Interviewer: The target is the divalent cation tolerance protein CutA, from an unclassified Pseudonocardia.

Target sequence: MTLWEVSTATPTESDARALARSAVQAGLAAGAQVEGPVGSVFVHQGEYGEGQEWRVSLMTSEARRVALQGHLVECHVWENPQVTWRELGASDGCADWVERVTRAD

Starting nanobody: QVQLVETGGGLVQPGGSLRLSCAASGFIFSARRLGWARQVPGKGLEWVSYISNDGKTYYQDSVKGRFTISRDNAKSTVYLQMNSLKPEDTAVYYCATIRLNRSNRPTIDSWGQGTQVTVSS

Designer: All structures and binding effects here are predictions, and experiments might show otherwise.

Interviewer: Numbering each chain sequentially, what does A31V do in the nanobody's CDR1?

Designer: Predicted affinity rises. Alanine rests against the target's C75, and valine keeps that contact while also reaching A18. Both are helical residues, and the extra methyl groups probably fill the space beside them better. This mutant becomes the reference.

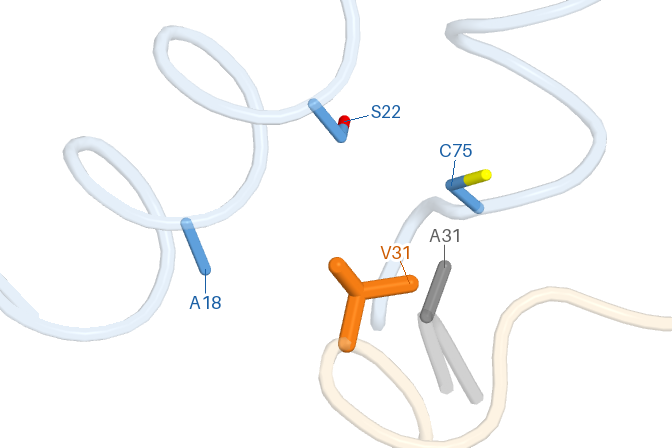
A31V beside target A18, S22 and C75, with the old side chain gray, the new one orange and target residues blue. Dashes in these pictures mark polar contacts in a single prediction; the text goes by what most predictions agree on, which may be fewer bonds.

Interviewer: What about N104F, in CDR3?

Designer: It lowers predicted affinity. Asparagine hydrogen-bonds to the target's W78, whereas phenylalanine lies against P11 instead. The binder also loses I28's contact with target C75 and L100's backbone bond to target E79, suggesting that the ring disturbs the wider fit.

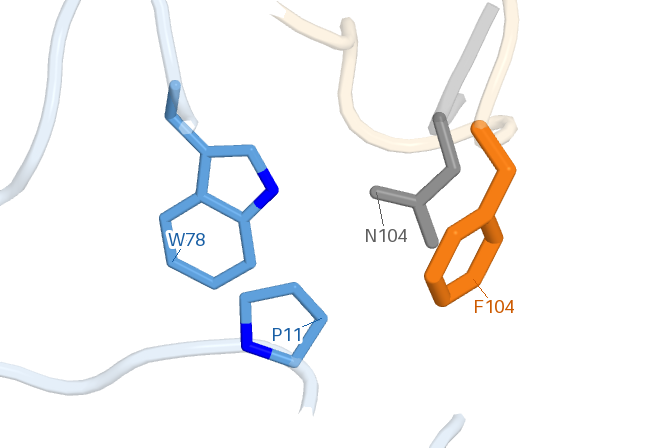
N104F with target P11 and W78.

Interviewer: And I28V, in CDR1?

Designer: Predicted affinity holds steady. Either side chain sits against the target's C75, so isoleucine's extra carbon seems to add little. The reference keeps I28.

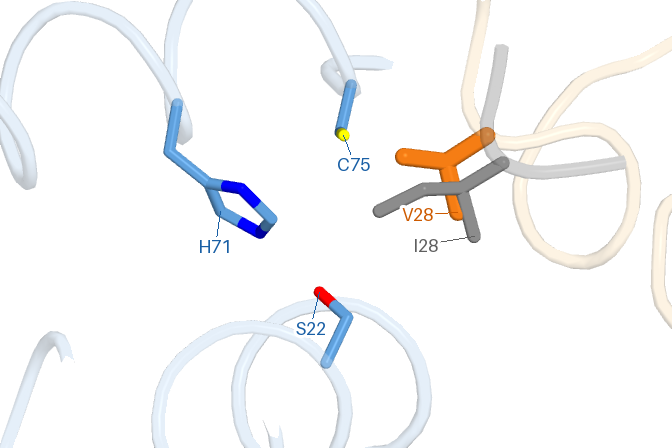
I28V near target S22, H71 and C75.

Interviewer: How does R99L/L100F fare in CDR3?

Designer: Predicted affinity falls sharply, and the binder can't be placed reliably. In the reference, R99 hydrogen-bonds to the backbone of target V73, E74 and H76, while L100 rests on V77 and forms backbone bonds with V77 and E79. Leucine cannot supply arginine's side-chain bonds, a plausible cause, though the phenylalanine could also matter.

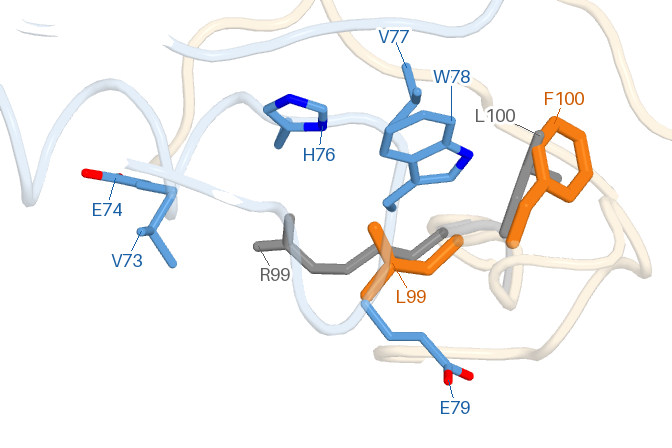
R99L/L100F alongside target V73, E74 and H76 through E79.

Interviewer: What happens with S103N, further along that loop?

Designer: There's no real change in predicted affinity. Serine only grazes the target's H44, and asparagine grazes both F42 and H44. Neither small polar residue engages that strand surface much, and S103 stays.

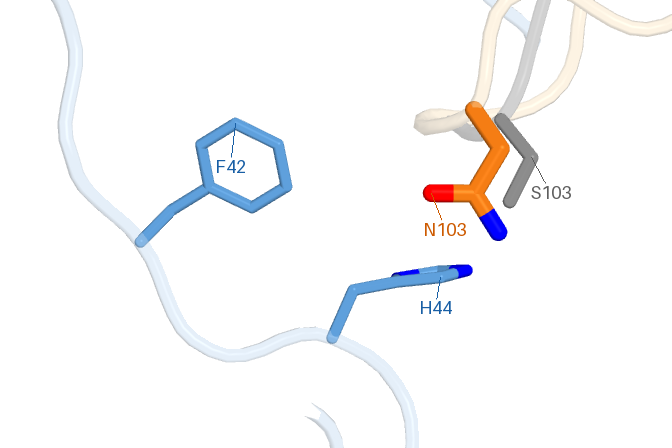
S103N near target F42 and H44.

Interviewer: Back in CDR1, what about I28L/V31S?

Designer: Here predicted affinity falls. Leucine hardly reaches the target's C75, and serine keeps C75 but gives up A18. The binder's D54 also stops nestling against target S14. Looser nonpolar packing is a reasonable explanation, but I can't divide the loss between the mutations.

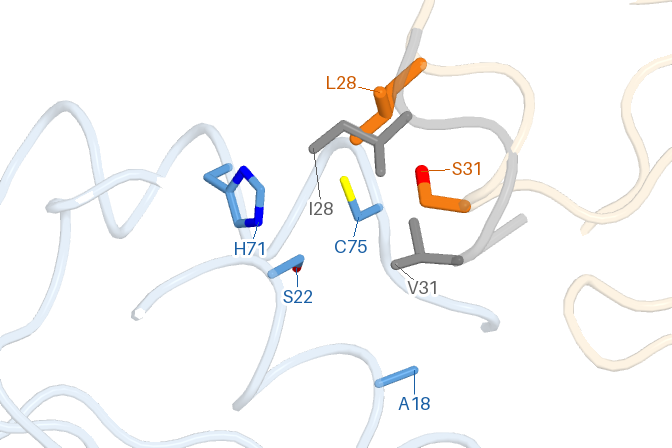
I28L/V31S with target A18, S22, H71 and C75.

Interviewer: And D54L/R102Y, spanning CDR2 and CDR3?

Designer: The fall in predicted affinity is large, with no dependable binding position. In the reference, D54 hydrogen-bonds to target S14, while R102 lies against target F42, H44 and W78 and forms a salt bridge with E53. Leucine can't make that hydrogen bond, and tyrosine lacks the charge for the bridge. Either loss could contribute.

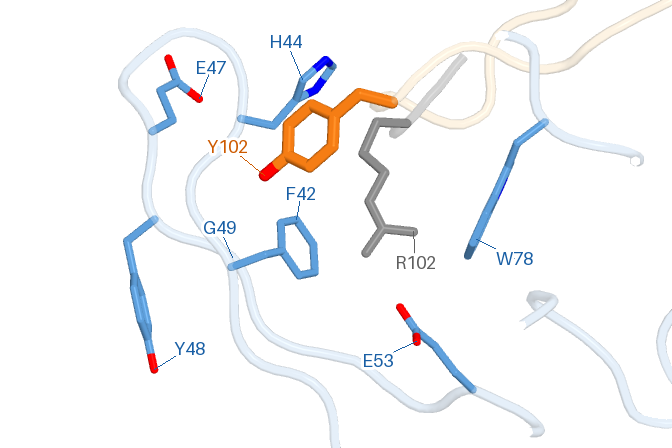
R102Y, laid onto the earlier design's pose, with target F42, H44, E47, Y48, G49, E53 and W78.

Interviewer: What does R99W do alone?

Designer: It brings a steep fall in predicted affinity, and the binder's placement becomes uncertain. The target backbone that arginine binds lies where a helix ends, and exposed carbonyl oxygens at such sites generally welcome a positive hydrogen-bond donor. Tryptophan is neutral, broad and stiff, so it probably can't reach them in the same way.

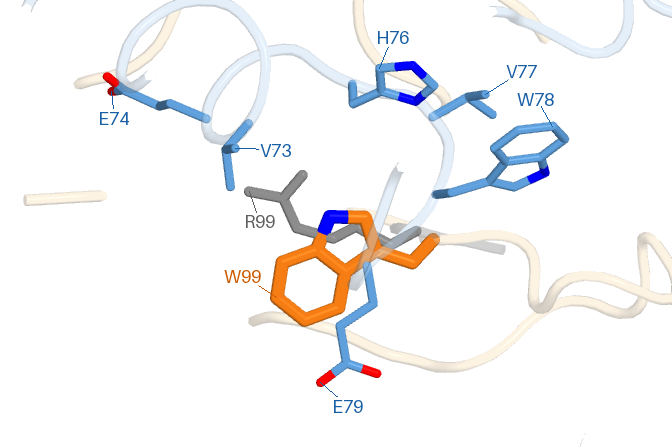
R99W beside target V73, E74 and H76 through E79.

Interviewer: How about N104I?

Designer: Predicted affinity falls. The hydrogen bond to target W78 disappears, and isoleucine finds no consistent contact in exchange. Phenylalanine loses the same bond, so I infer that polarity is useful at this position.

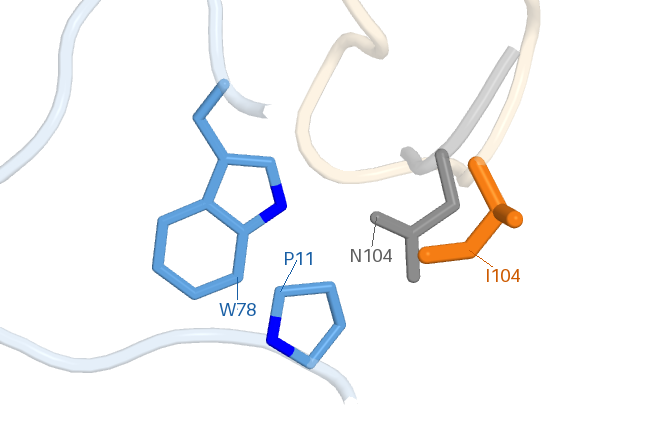
N104I near target P11 and W78.

Interviewer: And R99I?

Designer: That lowers predicted affinity too, though less than tryptophan does. Isoleucine retains arginine's packing against target W78 and E79 but none of its bonds to the backbone. The binder's L100 also loses its packing on target V77, and T107 its hydrogen bond to target E79. Nonpolar contact alone appears insufficient here.

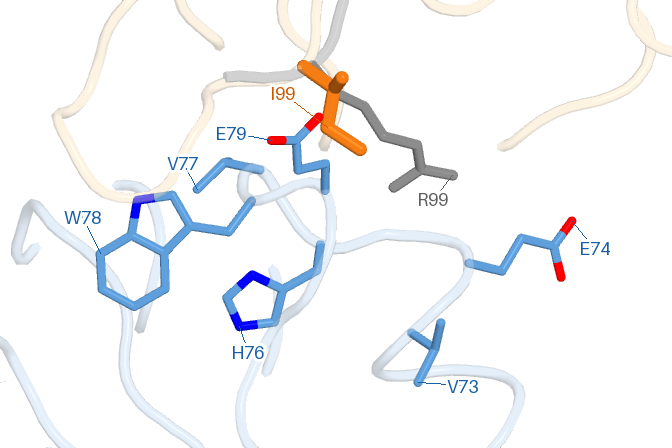
R99I with target V73, E74 and H76 through E79.

Interviewer: What comes of N53I/R102K, in CDR2 and CDR3?

Designer: A fall in predicted affinity. The binder's N53 only skims target S14, D15 and A18, whereas isoleucine presses against D15, an awkward pairing of hydrocarbon and charge. Lysine preserves the salt bridge to target E53 and the contacts with F42 and H44, but misses W78. The binder's I28 also leaves target C75. Either mutation could be responsible.

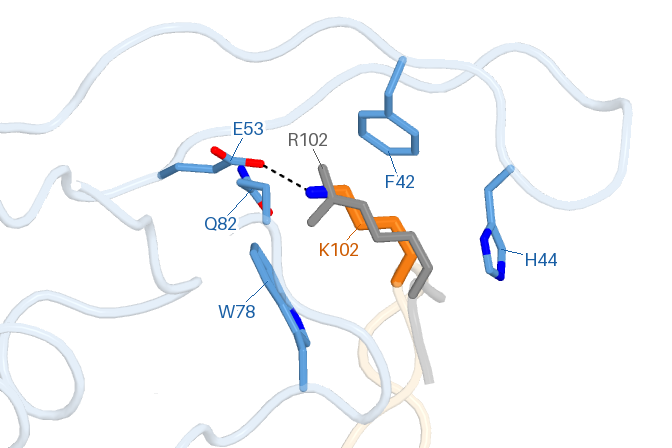
R102K among target F42, H44, E53, W78 and Q82.

Interviewer: Next is L100R/N101I, in CDR3.

Designer: Predicted affinity falls a long way, and no convincing complex emerges. N101 only brushes target W78 and E79, while L100 lies directly on V77, with its backbone bonded to that loop. A charged side chain may suit this nonpolar spot poorly, but isoleucine could also alter the shape of CDR3.

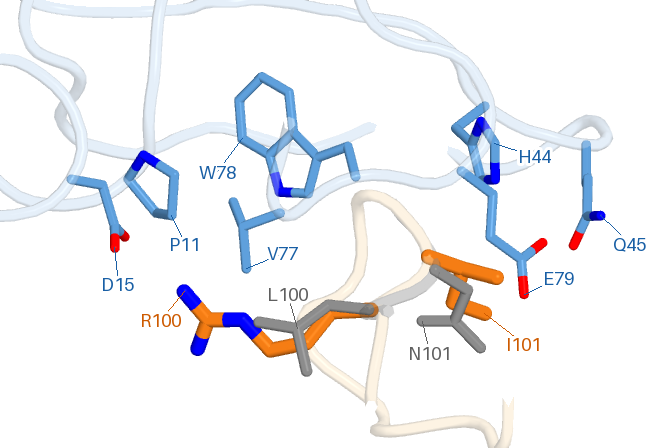
L100R/N101I with target P11, D15, H44, Q45, V77, W78 and E79.

Interviewer: What about S103F/T107S, also in CDR3?

Designer: Predicted affinity rises. Where serine scarcely meets the target's H44, phenylalanine spreads across F42, H44, E47, Y48 and G49. At binder position 107, serine keeps threonine's hydrogen bond to target E79 but sheds its packing. A ring covering that aromatic-rich strand surface is a plausible source of the gain, although neither mutation is tested alone. Both enter the reference.

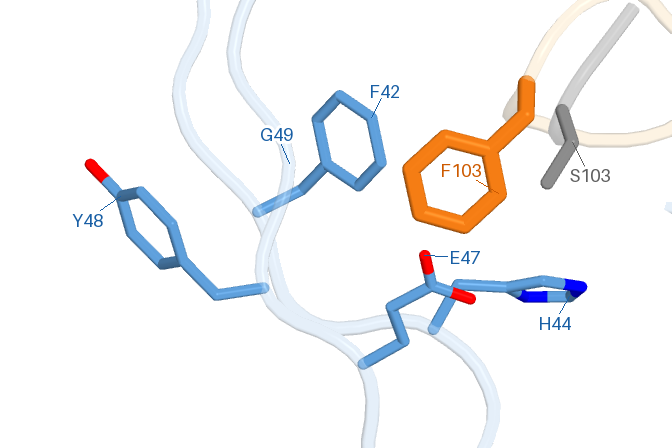
S103F with target F42, H44, E47, Y48 and G49.

Interviewer: From there, what does R33S/F103M do, in CDR1 and CDR3?

Designer: It makes predicted affinity fall. Serine gives up arginine's salt bridge to target D15 and most of its contact with V77. Methionine still covers target F42, H44 and E47, but not Y48 or G49. The binder also loses V31's contact with target A18 and N53's hydrogen bond to target S14. Both sites thin out, so neither can take the whole blame.

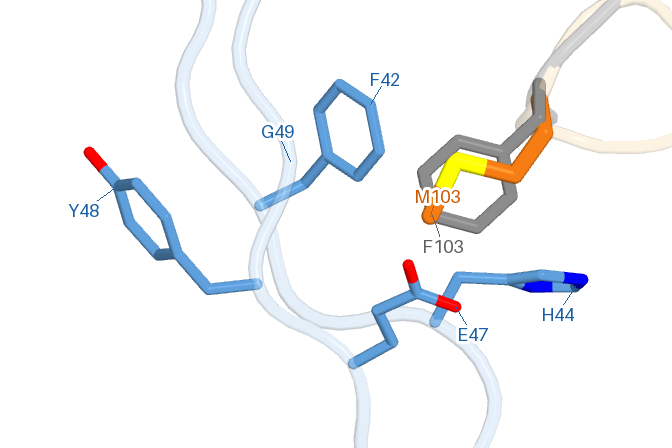
F103M with target F42, H44, E47, Y48 and G49.

Interviewer: And R33Y by itself?

Designer: Predicted affinity rises. Tyrosine replaces the salt bridge to target D15 with a hydrogen bond, lies against that residue and keeps the contact with V77. The gain comes even though the binder's I28 loses touch with target C75. A ring carrying a hydroxyl seems well matched to this mixed polar and nonpolar spot. This is now the reference.

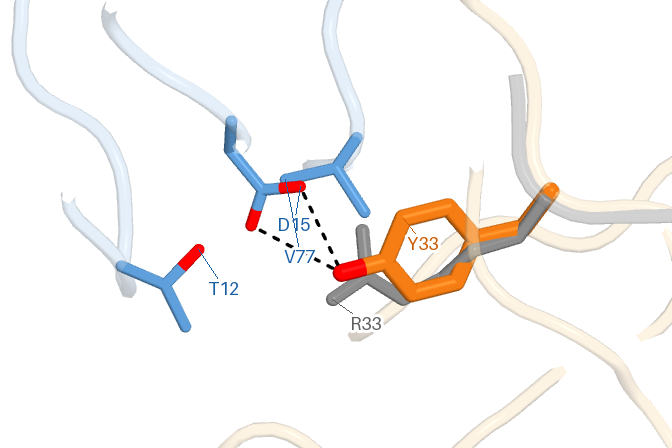
R33Y near target T12, D15 and V77.

Interviewer: What does the charge introduced by N101D do?

Designer: Predicted affinity is essentially unchanged. Asparagine and aspartate both make only glancing contact with target H44, W78 and E79, which may be why the charge matters little. N101 stays.

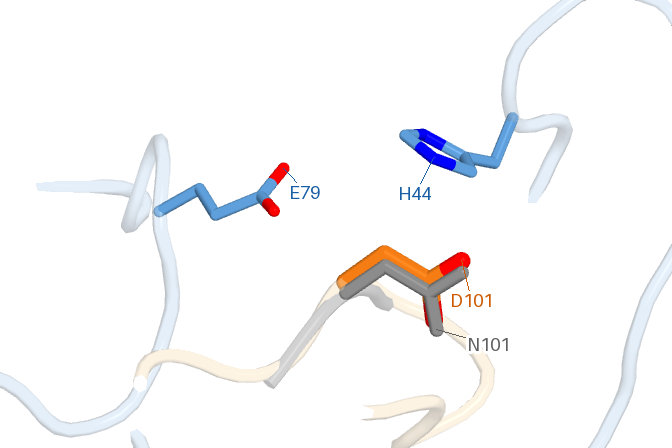
N101D near target H44 and E79.

Interviewer: How does R99K compare?

Designer: It leaves predicted affinity about level. Lysine reproduces the hydrogen bonds to the backbone of target V73, E74 and H76, along with the packing against W78 and E79. Set beside isoleucine and tryptophan, this suggests the site wants a long, flexible, positive donor. The reference retains arginine.

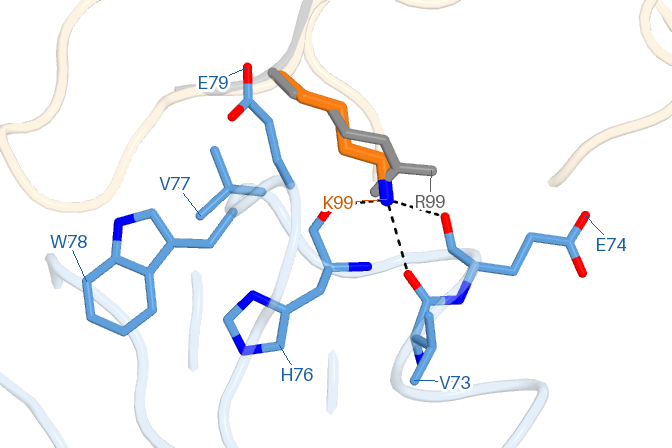
R99K alongside target V73, E74 and H76 through E79.

Interviewer: And the two together, R99K/N101D?

Designer: Again, predicted affinity hardly moves. Lysine keeps the bonds to the target backbone and the contact with E79 but lets go of W78, while aspartate settles against target H44. These shifts bring no clear benefit, so neither mutation is kept.

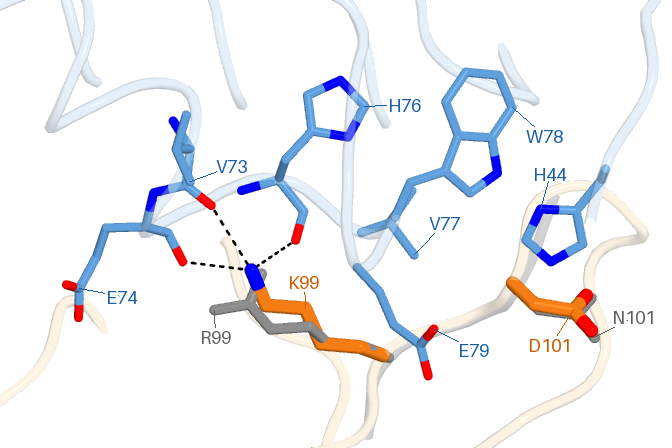
R99K/N101D with target H44, V73, E74 and H76 through E79.

Interviewer: Which design is best overall?

Designer: The one carrying A31V/R33Y/S103F/T107S. Its predicted affinity is far above that of the starting nanobody, with moderate confidence in the modelled interface.

Final sequence: QVQLVETGGGLVQPGGSLRLSCAASGFIFSVRYLGWARQVPGKGLEWVSYISNDGKTYYQDSVKGRFTISRDNAKSTVYLQMNSLKPEDTAVYYCATIRLNRFNRPSIDSWGQGTQVTVSS

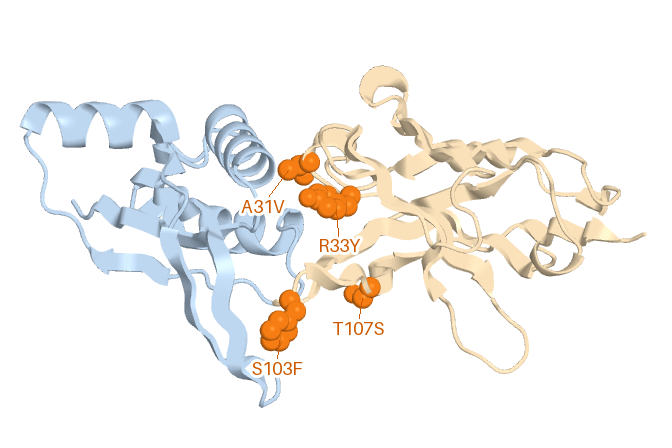
The final complex, with the target pale blue, the binder pale orange and side chains that differ from the start as orange spheres.

Interviewer: So what does this target want from a binder?

Designer: The predictions favor a CDR3 anchored along the target's V73 to E79 stretch. That means arginine or lysine at binder position 99 to bond with the backbone, and asparagine at 104 to bond with W78. The favored design also has L100 against target V77 and a hydroxyl at 107 for target E79. Its R102 bridges to target E53, and F103 covers the strand surface around target F42 and H44, though the support for these four comes from paired mutations.

On the target's helices, the predictions favor valine at binder position 31 against A18 and C75, and tyrosine at 33, spanning D15 and the loop residue V77. The binder's R32 also rests on target C75, and D54 hydrogen-bonds to target S14. Positions 28 and 101 tolerate the conservative single swaps tried. What the predictions discourage most consistently is putting nonpolar side chains at 99 or 104, where they give up hydrogen bonds to the target.